Recognition of mitochondrial thioredoxin-dependent peroxide reductase by a nanobody

The surface covered by this nanobody on mitochondrial thioredoxin-dependent peroxide reductase consisted mainly of loops and a short stretch of helix, with exposed hydrophobic side chains among polar groups. All structures and binding outcomes described here were computed, and none was tested by experiment.

Target sequence: MAASLGRLLRASVARHVNSFPLGISGAIKPVATRSIFPANIMPMSATQSKLAFSTSSSTYVPAVTQHAPYFKGTAVVNGEFKEISLDDFKGKYLVLFFYPLDFTFVCPTEIIAFSDKANEFHDVNCELVAVSVDSHFSHLAWINTPRKSGGLGHMNIALLSDLNKQISRDYGVLLEGPGLALRGLFIIDPNGVIKHMSMNDLPVGRSVEETLRLVKAFQFVELHGEVCPANWTPDSPTIKPSPKASKEYFEKVNK

Starting nanobody: QVQLVESGGGLVQAGGSLRLSCAASGSISSINFIGWYRQAPGKERELVAAIYLILDTTYYADSVKGRFTISRDNAKNTVYLQMNSLKPEDTAVYYCAAFDRDEAEFYWGQGTQVTVSS

The two are predicted to dock like this:
């Protein structure tokens, strides 16, 4: 039953994506080719026109300090299909992390490691969402497959489907040729602002402990107004953000 | 639809070898991986070895590392499991399985019995 529905959705999306539908918003392509932008992009008049011509098709590039791209999609949450969006995480920290494909990890250490630590993230008002370009039916199949059989087993985190690849594209993690996501990780604060980004090539997983450390560090700075130095942990001293006040820190750690 | 046909099972003495074959046919373009599973009496079916077609990598369960080798022949759409240094605890029904990423569905062969006598 679920597999048949997943096939229909997968086939439809794949067909339209290959033909690159204008339905993703004309602002990406047609507007760029039809607009001539003025002035101050000259030294290369044709190039400035071509640059303006091409910039009308540009997408937002995610960056620290900027608002995270909006997303909405179907996730598997506690074994059930649920629609989630960026807005559902307002007021909480969010770790949004991308992985290439379901069932490409017979030992899915990274995703399992985040799930096993989910309670520690929840304890600091942080939610975890994993994303791949697979359908939510594939996500459910992977979760329902025991770990001895190459599955994830039970998950304490949401697995979000990006079947049309728009979320991966908007977050700048999509490898367009193979059509799969790189290992991007984004820490997004309660106001939807990106505080941290990392990107790994396909063979290397990410550190759950470092992710949790960073969330705690950003929360500590927010609460106390102090700066977390290199290799900070929750028990480490911090630096007050002024020349006079920071002297206390350096005297303390340098003897 | 994907069809999987296993062959090569049988009775063998401990320390011996067997080679299992899994011929795949049908609509195989969206298959994510092909793997060998085994199920001993009274136990859960477990993944023994797999080959991941998109990333071209292999997996082995700890209990078979160094003894079993999975390989493929793309021209014949066939996956092999070379089982060396067999032990009585390797006795099980061995299944070939494939996961179709587009349909989100597992396809299973009928299974082949492997019996290792002490």
């Amino acid at each position: 039953m679920a597999a048949s529905l997943g096939r229909l959705l997968r086939a439809s999306v794949a067909r339209h994506v290959n033909s690159f539908p204008l339905g993703i918003s004309g602002a990406i392509k047609p507007v760029a080719t039809r607009s001539i932008f003025p002035a101050n992009i000259m030294p290369m008049s044709a190039t400035q026109s071509k640059l303006a011509f091409s910039t009308s098709s540009s997408t937002y590039v995610p960056a620290v300090t900027q608002h995270a791209p909006y997303f909405k999609g179907t996730a598997v949450v506690n074994g059930e299909f649920k629609e989630i969006s960026l807005d559902d995480f307002k007021g909480k920290y969010l770790v949004l992390f991308f992985y290439p494909l379901d069932f490409t990890f017979v030992c899915p250490t990274e995703i399992i490691a985040f799930s096993d630590k989910a309670n520690e993230f929840h304890d600091v008002n942080c939610e975890l969402v994993a994303v791949s370009v697979d359908s939510h039916f594939s996500h459910l199949a992977w979760i329902n497959t025991p770990r001895k059989s190459g599955g994830l087993g039970h998950m304490n985190i949401a697995l979000l489907s990006d079947l049309n690849k728009q979320i991966s594209r908007d977050y700048g993690v999509l490898l367009e040729g193979p059509g799969l996501a790189l290992r991007g990780l984004f820490i997004i604060d309660p106001n939807g602002v990106i505080k941290h980004m990392s990107m790994n090539d396909l063979p290397v997983g990410r550190s759950v402990e470092e992710t949790l450390r960073l969330v705690k560090a950003f929360q500590f700075v927010e609460l106390h107004g102090e700066v977390c130095p290199a290799n900070w942990t929750p028990d480490s001293p911090t630096i007050k953000p002024s020349p006079k006040a920071s002297k206390e820190y350096f005297e303390k750690v340098n003897k | 639809q994907v069809q999987l046909v296993e062959s090569g099972g049988g009775l063998v003495q401990a320390g011996g070898s067997l080679r299992l074959s899994c011929a795949a046919s049908g609509s195989i373009s969206s298959i994510n991986f092909i793997g060998w599973y085994r199920q001993a009496p009274g136990k859960e079916r477990e993944l023994v070895a797999a080959i991941y077609l998109i990333l071209d990598t292999t997996y082995y369960a700890d209990s078979v590392k160094g003894r079993f080798t999975i390989s493929r022949d793309n021209a014949k759409n066939t996956v092999y499991l070379q089982m060396n240094s067999l032990k009585p605890e390797d006795t099980a029904v061995y299944y070939c399985a494939a996961f179709d990423r587009d349909e989100a569905e597992f396809y299973w062969g009928q299974g082949t019995q492997v019996t290792v006598s002490s």

Numbering runs sequentially along each chain, without an antibody scheme. Initially, binder F33, Y52, F99 and F106 gathered around target F103, while the framework held the loop containing target K148 and S149. Each round mutated the baseline, meaning the best design so far.

Round 1. Given Y52I and A104E, the variant was expected to fall far short of the baseline in binding the target. Binder Y52 in CDR2 had packed against target F103 and T104, and binder A104 in CDR3 against target F137. No reliable pose emerged. Losing an aromatic ring or placing a charge beside a phenylalanine could each have been responsible.

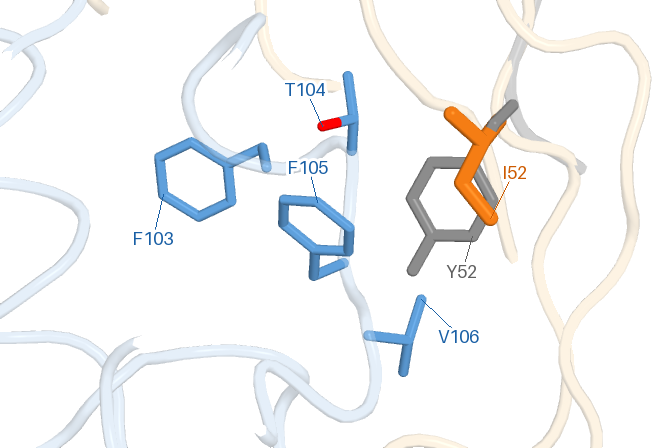
Y52I overlaid on the baseline pose near target F103 and T104, with the old side chain gray, the new one orange and target residues blue. Only one of the repeated predictions is pictured each time, with dashes for its possible hydrogen bonds; the text counts only contacts that most of the models share.

Round 2. When Y52R was introduced alone, the predicted complex was much weaker. The model could not place the variant with confidence. Arginine's bulky, charged tip may have fitted poorly where the tyrosine ring had lain against target F103 and T104.

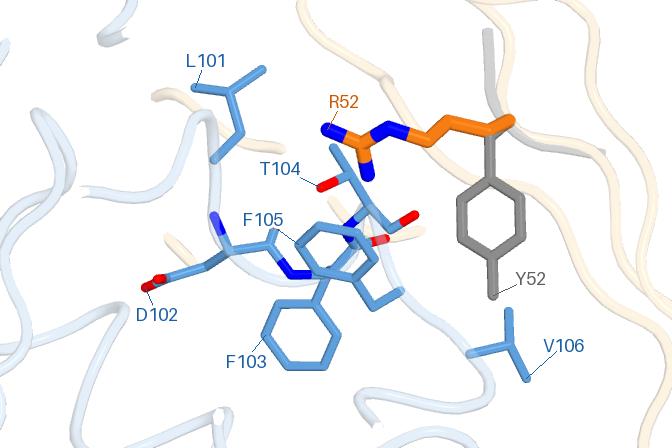
Y52R overlaid on the baseline pose beside target F103, T104 and F105.

Round 3. Benchmarked against the baseline, the F33L, Y52D and I54T variant ranked lower for predicted binding. Binder F33 in CDR1 and Y52 had touched target F103, and binder I54 in CDR2 had touched target L101. The new pose was uncertain. All three mutations reduced nonpolar surface, a plausible shared cost against this hydrophobic loop.

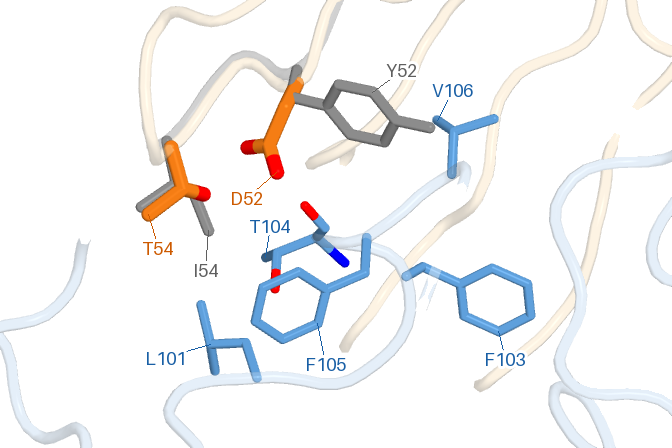
Y52D and I54T overlaid on the baseline pose near target L101, F103 and T104.

Round 4. With D56L in CDR2 and D102M in CDR3, the variant was expected to surpass the baseline in binding, and it became the new baseline. Neither position made a steady target contact before or after. Elsewhere, binder Y52 gained a hydrogen bond to the backbone of target F103, and binder T57 packed against target F105. Removing the negative charges may have let the loops settle differently, but neither mutation was tested alone.

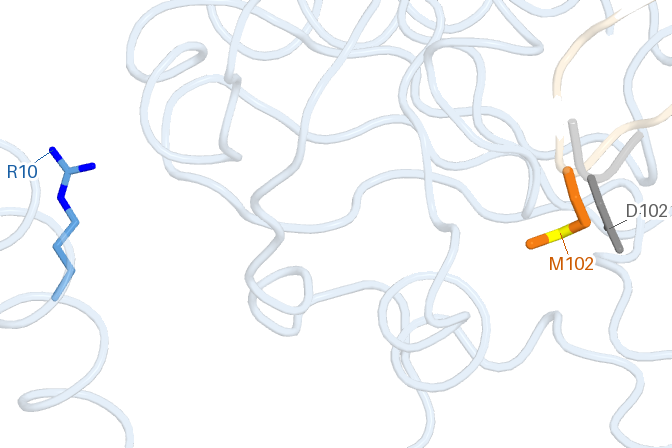
The binder mutation D102M, with target R10.

Round 5. When N32K, L56D and A104P were introduced, the modelled complex was much weaker. Binder N32 in CDR1 had hydrogen-bonded to the backbone of target D102, binder A104 had lain against target F137 and S138, and binder L56 had no steady partner. No dependable pose remained. Lysine may have disrupted the hydrogen bond, or proline may have distorted CDR3.

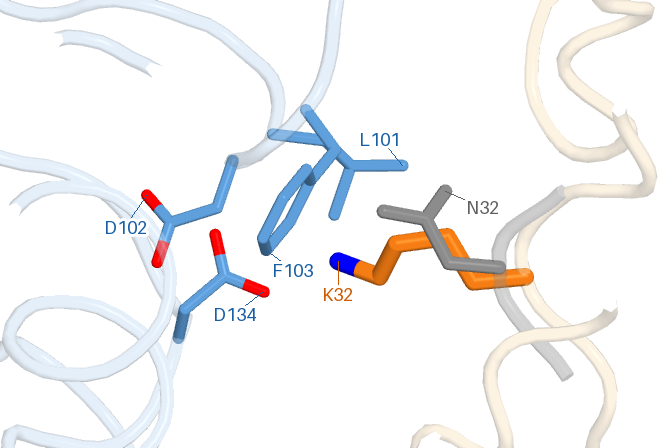
N32K overlaid on the baseline pose near target D102 and F103.

Round 6. Set against the baseline, the CDR2 variant Y52K, L56G and Y59W ranked higher for predicted binding and was carried forward. Binder K52 kept a hydrogen bond to the backbone of target F103 but shifted its packing from target F103 and T104 to F105. Binder W59 packed on F105, as tyrosine had, and added a hydrogen bond to its backbone; G56 stayed out of steady contact. Binder F33, L47 and A50 also closed around target F105, while T57 let go. Fuller enclosure of that ring probably helped, though no single mutation could be credited.

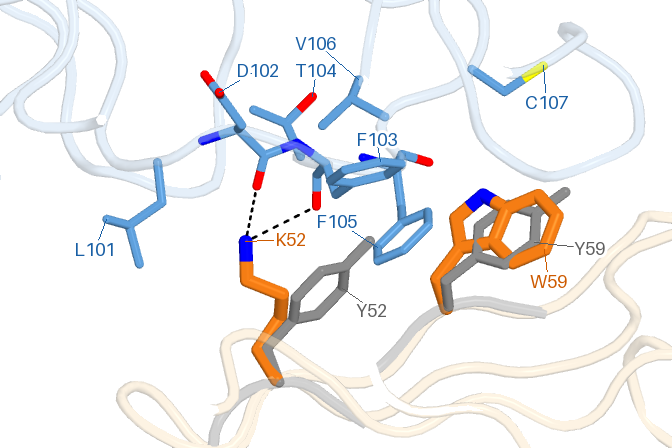
Y52K and Y59W near target F103, T104 and F105, with the old binder laid onto the new pose.

Round 7. Given T57G alone, the variant was expected to bind far better than the baseline, which it replaced. Neither residue at this CDR2 position steadily touched the target. Nearby, binder L55 left target L180 and packed against target P100 and L101, while binder K52 lost its hydrogen bond to target F103. Glycine permits backbone angles that threonine disfavors, and may have allowed the loop to seat L55 better.

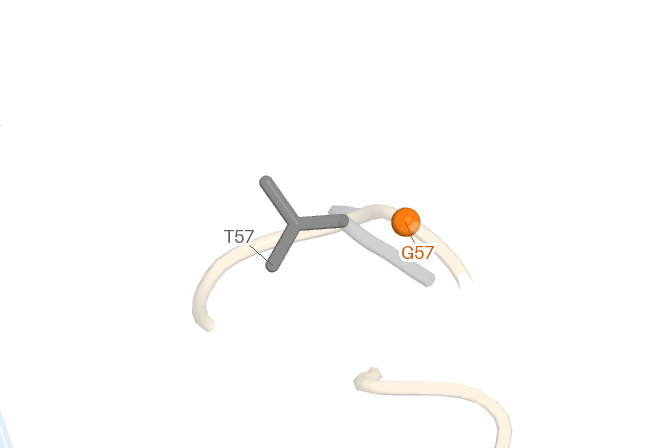
T57G, with no target residue close enough to be drawn.

Round 8. When E103R and A104S were introduced into CDR3, the predicted complex was weaker. Binder E103 had formed a salt bridge with target R7, whereas arginine found no steady partner. Binder S104 retained the packing on target F137 and S138 and added hydrogen bonds to target S135 and the S138 backbone. These apparently did not compensate for replacing an attractive charge pair with like charges.

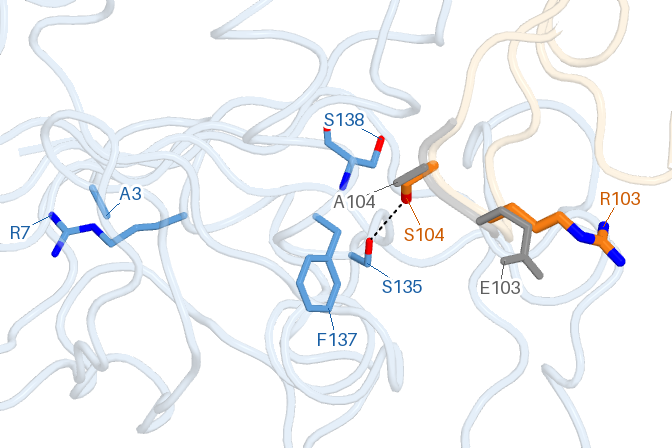
A104S and E103R near target R7, S135, F137 and S138.

Round 9. Compared with the baseline, the CDR3 variant R101S, M102D and A104P ranked far lower for predicted binding. Its pose was unresolved. Binder R101 had packed on target L101 and formed a salt bridge with target D134, roles for which serine lacks both length and charge. Binder M102 had no steady contact, but proline replacing A104, against target F137 and S138, may also have contributed.

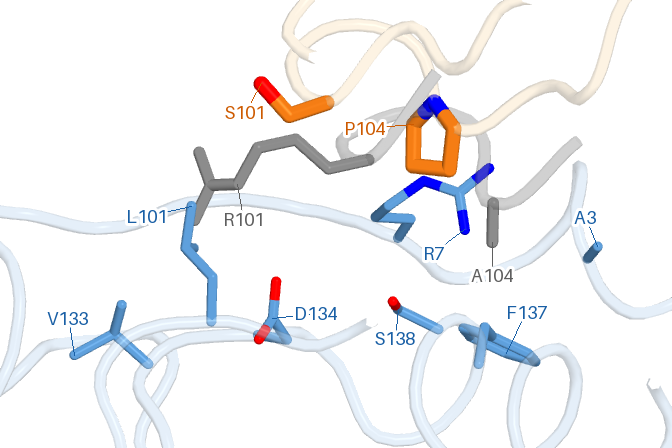
A104P and R101S overlaid on the baseline pose near target L101, D134, F137 and S138.

Round 10. With L55V alone, the variant was expected to fall far short of the baseline in binding. Binder L55 in CDR2 had packed against target P100, L101 and T104. Valine kept no steady contact, and the pose shifted. Hydrophobicity alone was evidently insufficient: valine is a carbon shorter and branches nearer the backbone, so it probably could not reach the patch.

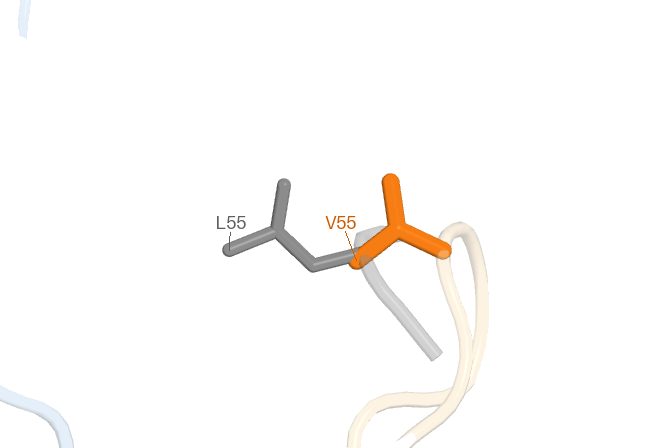
L55V, with the old binder laid onto the new pose and no target residue near enough to draw.

Round 11. When I54S and R101Y were introduced, the computed complex was much weaker. Binder I54 had covered target L101 and L180, and binder R101 had contacted target L101 and D134. No trustworthy pose was found. Serine offers little nonpolar surface and tyrosine cannot form a salt bridge, so either loss could have mattered.

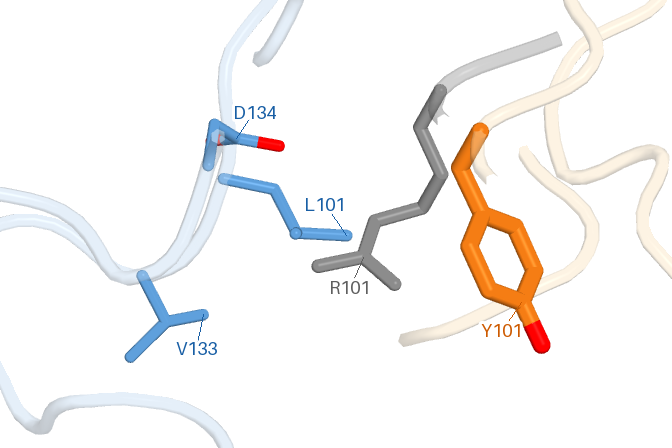
R101Y overlaid on the baseline pose near target L101, V133 and D134.

Round 12. Benchmarked against the baseline, the F33N, K52Y and G57S variant ranked far lower for predicted binding. It could not be placed reliably. Binder F33 had spanned target F103 and F105, while binder K52 had packed on F105 and hydrogen-bonded to the target T104 backbone. Earlier baselines had accommodated Y52, which cast more suspicion on the polar N33 or the loss of flexibility at the noncontacting position 57.

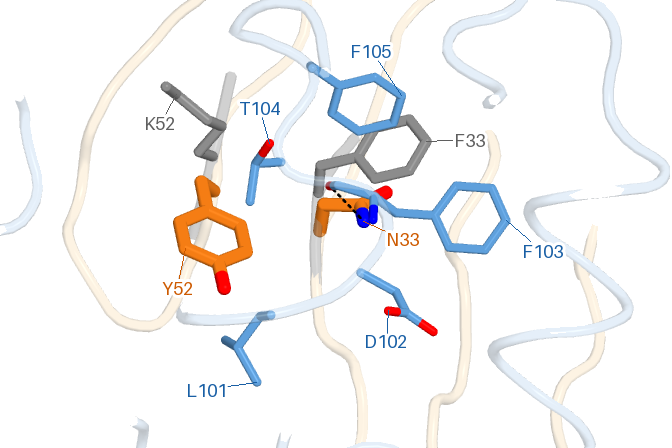
K52Y and F33N near target F103, T104 and F105.

Round 13. Given F33L and F106K, the variant was expected to bind far less well than the baseline. Binder F33 had packed on target F103 and F105, and binder F106 in CDR3 on F103. The pose became uncertain, perhaps because target F103 lost two aromatic partners at once.

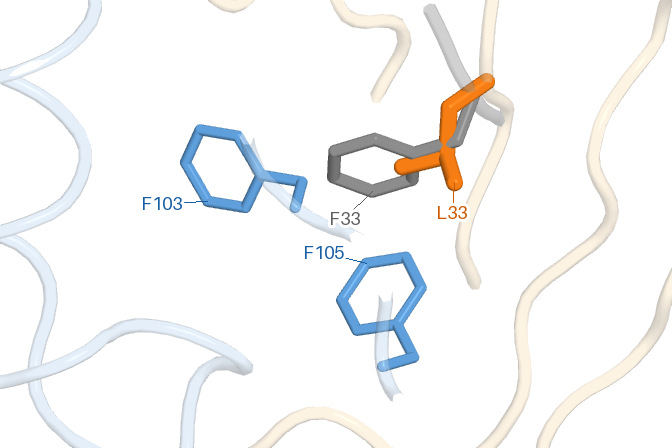
F33L overlaid on the baseline pose beside target F103 and F105.

Round 14. When L55Y, R101N and F106L were introduced, the predicted complex was much weaker. No convincing pose remained. Tyrosine may have crowded the site of binder L55 against target P100, L101 and T104. Asparagine could not reproduce the salt bridge to target D134, and leucine offered target F103 no ring. Their separate costs were unknown.

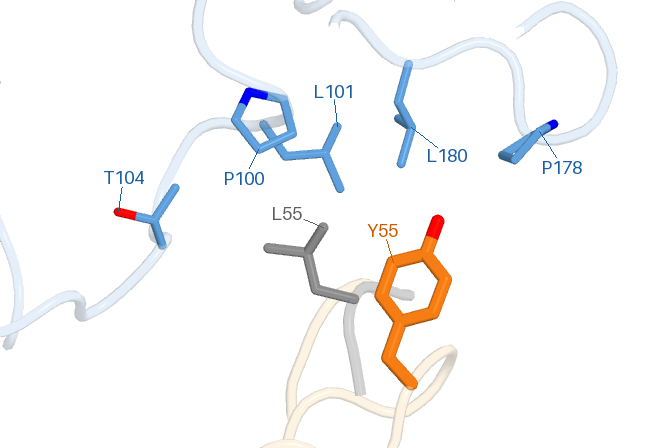
L55Y overlaid on the baseline pose near target P100, L101 and T104.

Round 15. Set against the baseline, the W59T variant ranked about equally for predicted binding, and W59 was retained. Threonine, like tryptophan, packed on target F105 and hydrogen-bonded to its backbone. A large ring therefore appeared unnecessary at this CDR2 position.

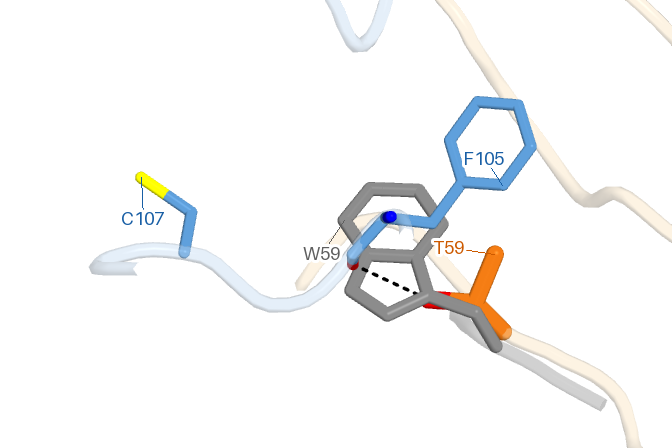
W59T beside target F105 and C107.

Round 16. With F106Y, the variant was expected to fall short of the baseline in binding. Binder F106 had packed on target F103, but tyrosine only grazed F103 and T145. Binder framework residues Y37 and R45 also lost their hydrogen bonds to target S149, and Y37 its packing there. Accommodating the added hydroxyl may have displaced this side of the interface.

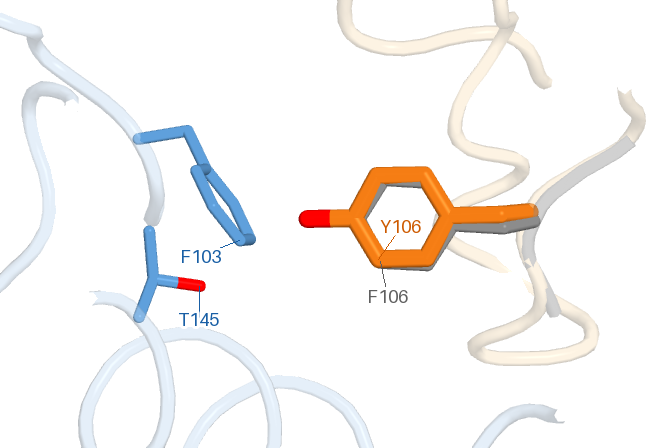
F106Y near target F103 and T145, with the old binder laid onto the new pose.

The best design overall came from round 7 and carried Y52K, D56G, T57G, Y59W and D102M. It was predicted to bind far better than the starting nanobody, with a confidently modelled interface.

Final nanobody: QVQLVESGGGLVQAGGSLRLSCAASGSISSINFIGWYRQAPGKERELVAAIKLILGGTWYADSVKGRFTISRDNAKNTVYLQMNSLKPEDTAVYYCAAFDRMEAEFYWGQGTQVTVSS

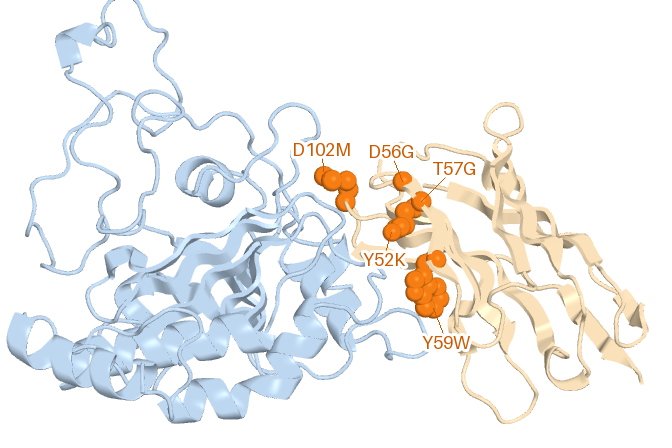
The final complex, with the target pale blue, the binder pale orange and side chains differing from the start as orange spheres.

The predictions favored a binder that enclosed the target's hydrophobic loop from P100 to F105. Binder F33, F99 and F106 surrounded target F103, while binder F33, L47, A50, K52 and W59 surrounded target F105. Single mutations supported leucine at binder position 55, phenylalanine at 106 and glycine at the noncontacting 57, whereas 59 accepted tryptophan or threonine. Evidence from combined mutations also favored an aromatic residue at 33, a hydrophobic one at 54, and binder R101 and E103 opposite target D134 and R7, respectively. Framework contacts with target K148 and S149 completed the interface. Changes to avoid, according to the predictions, were valine at binder position 55, a hydroxyl on the ring at 106 and, in the starting context, arginine at 52. Less certainly, they argued against proline at 104 and against giving up either salt bridge.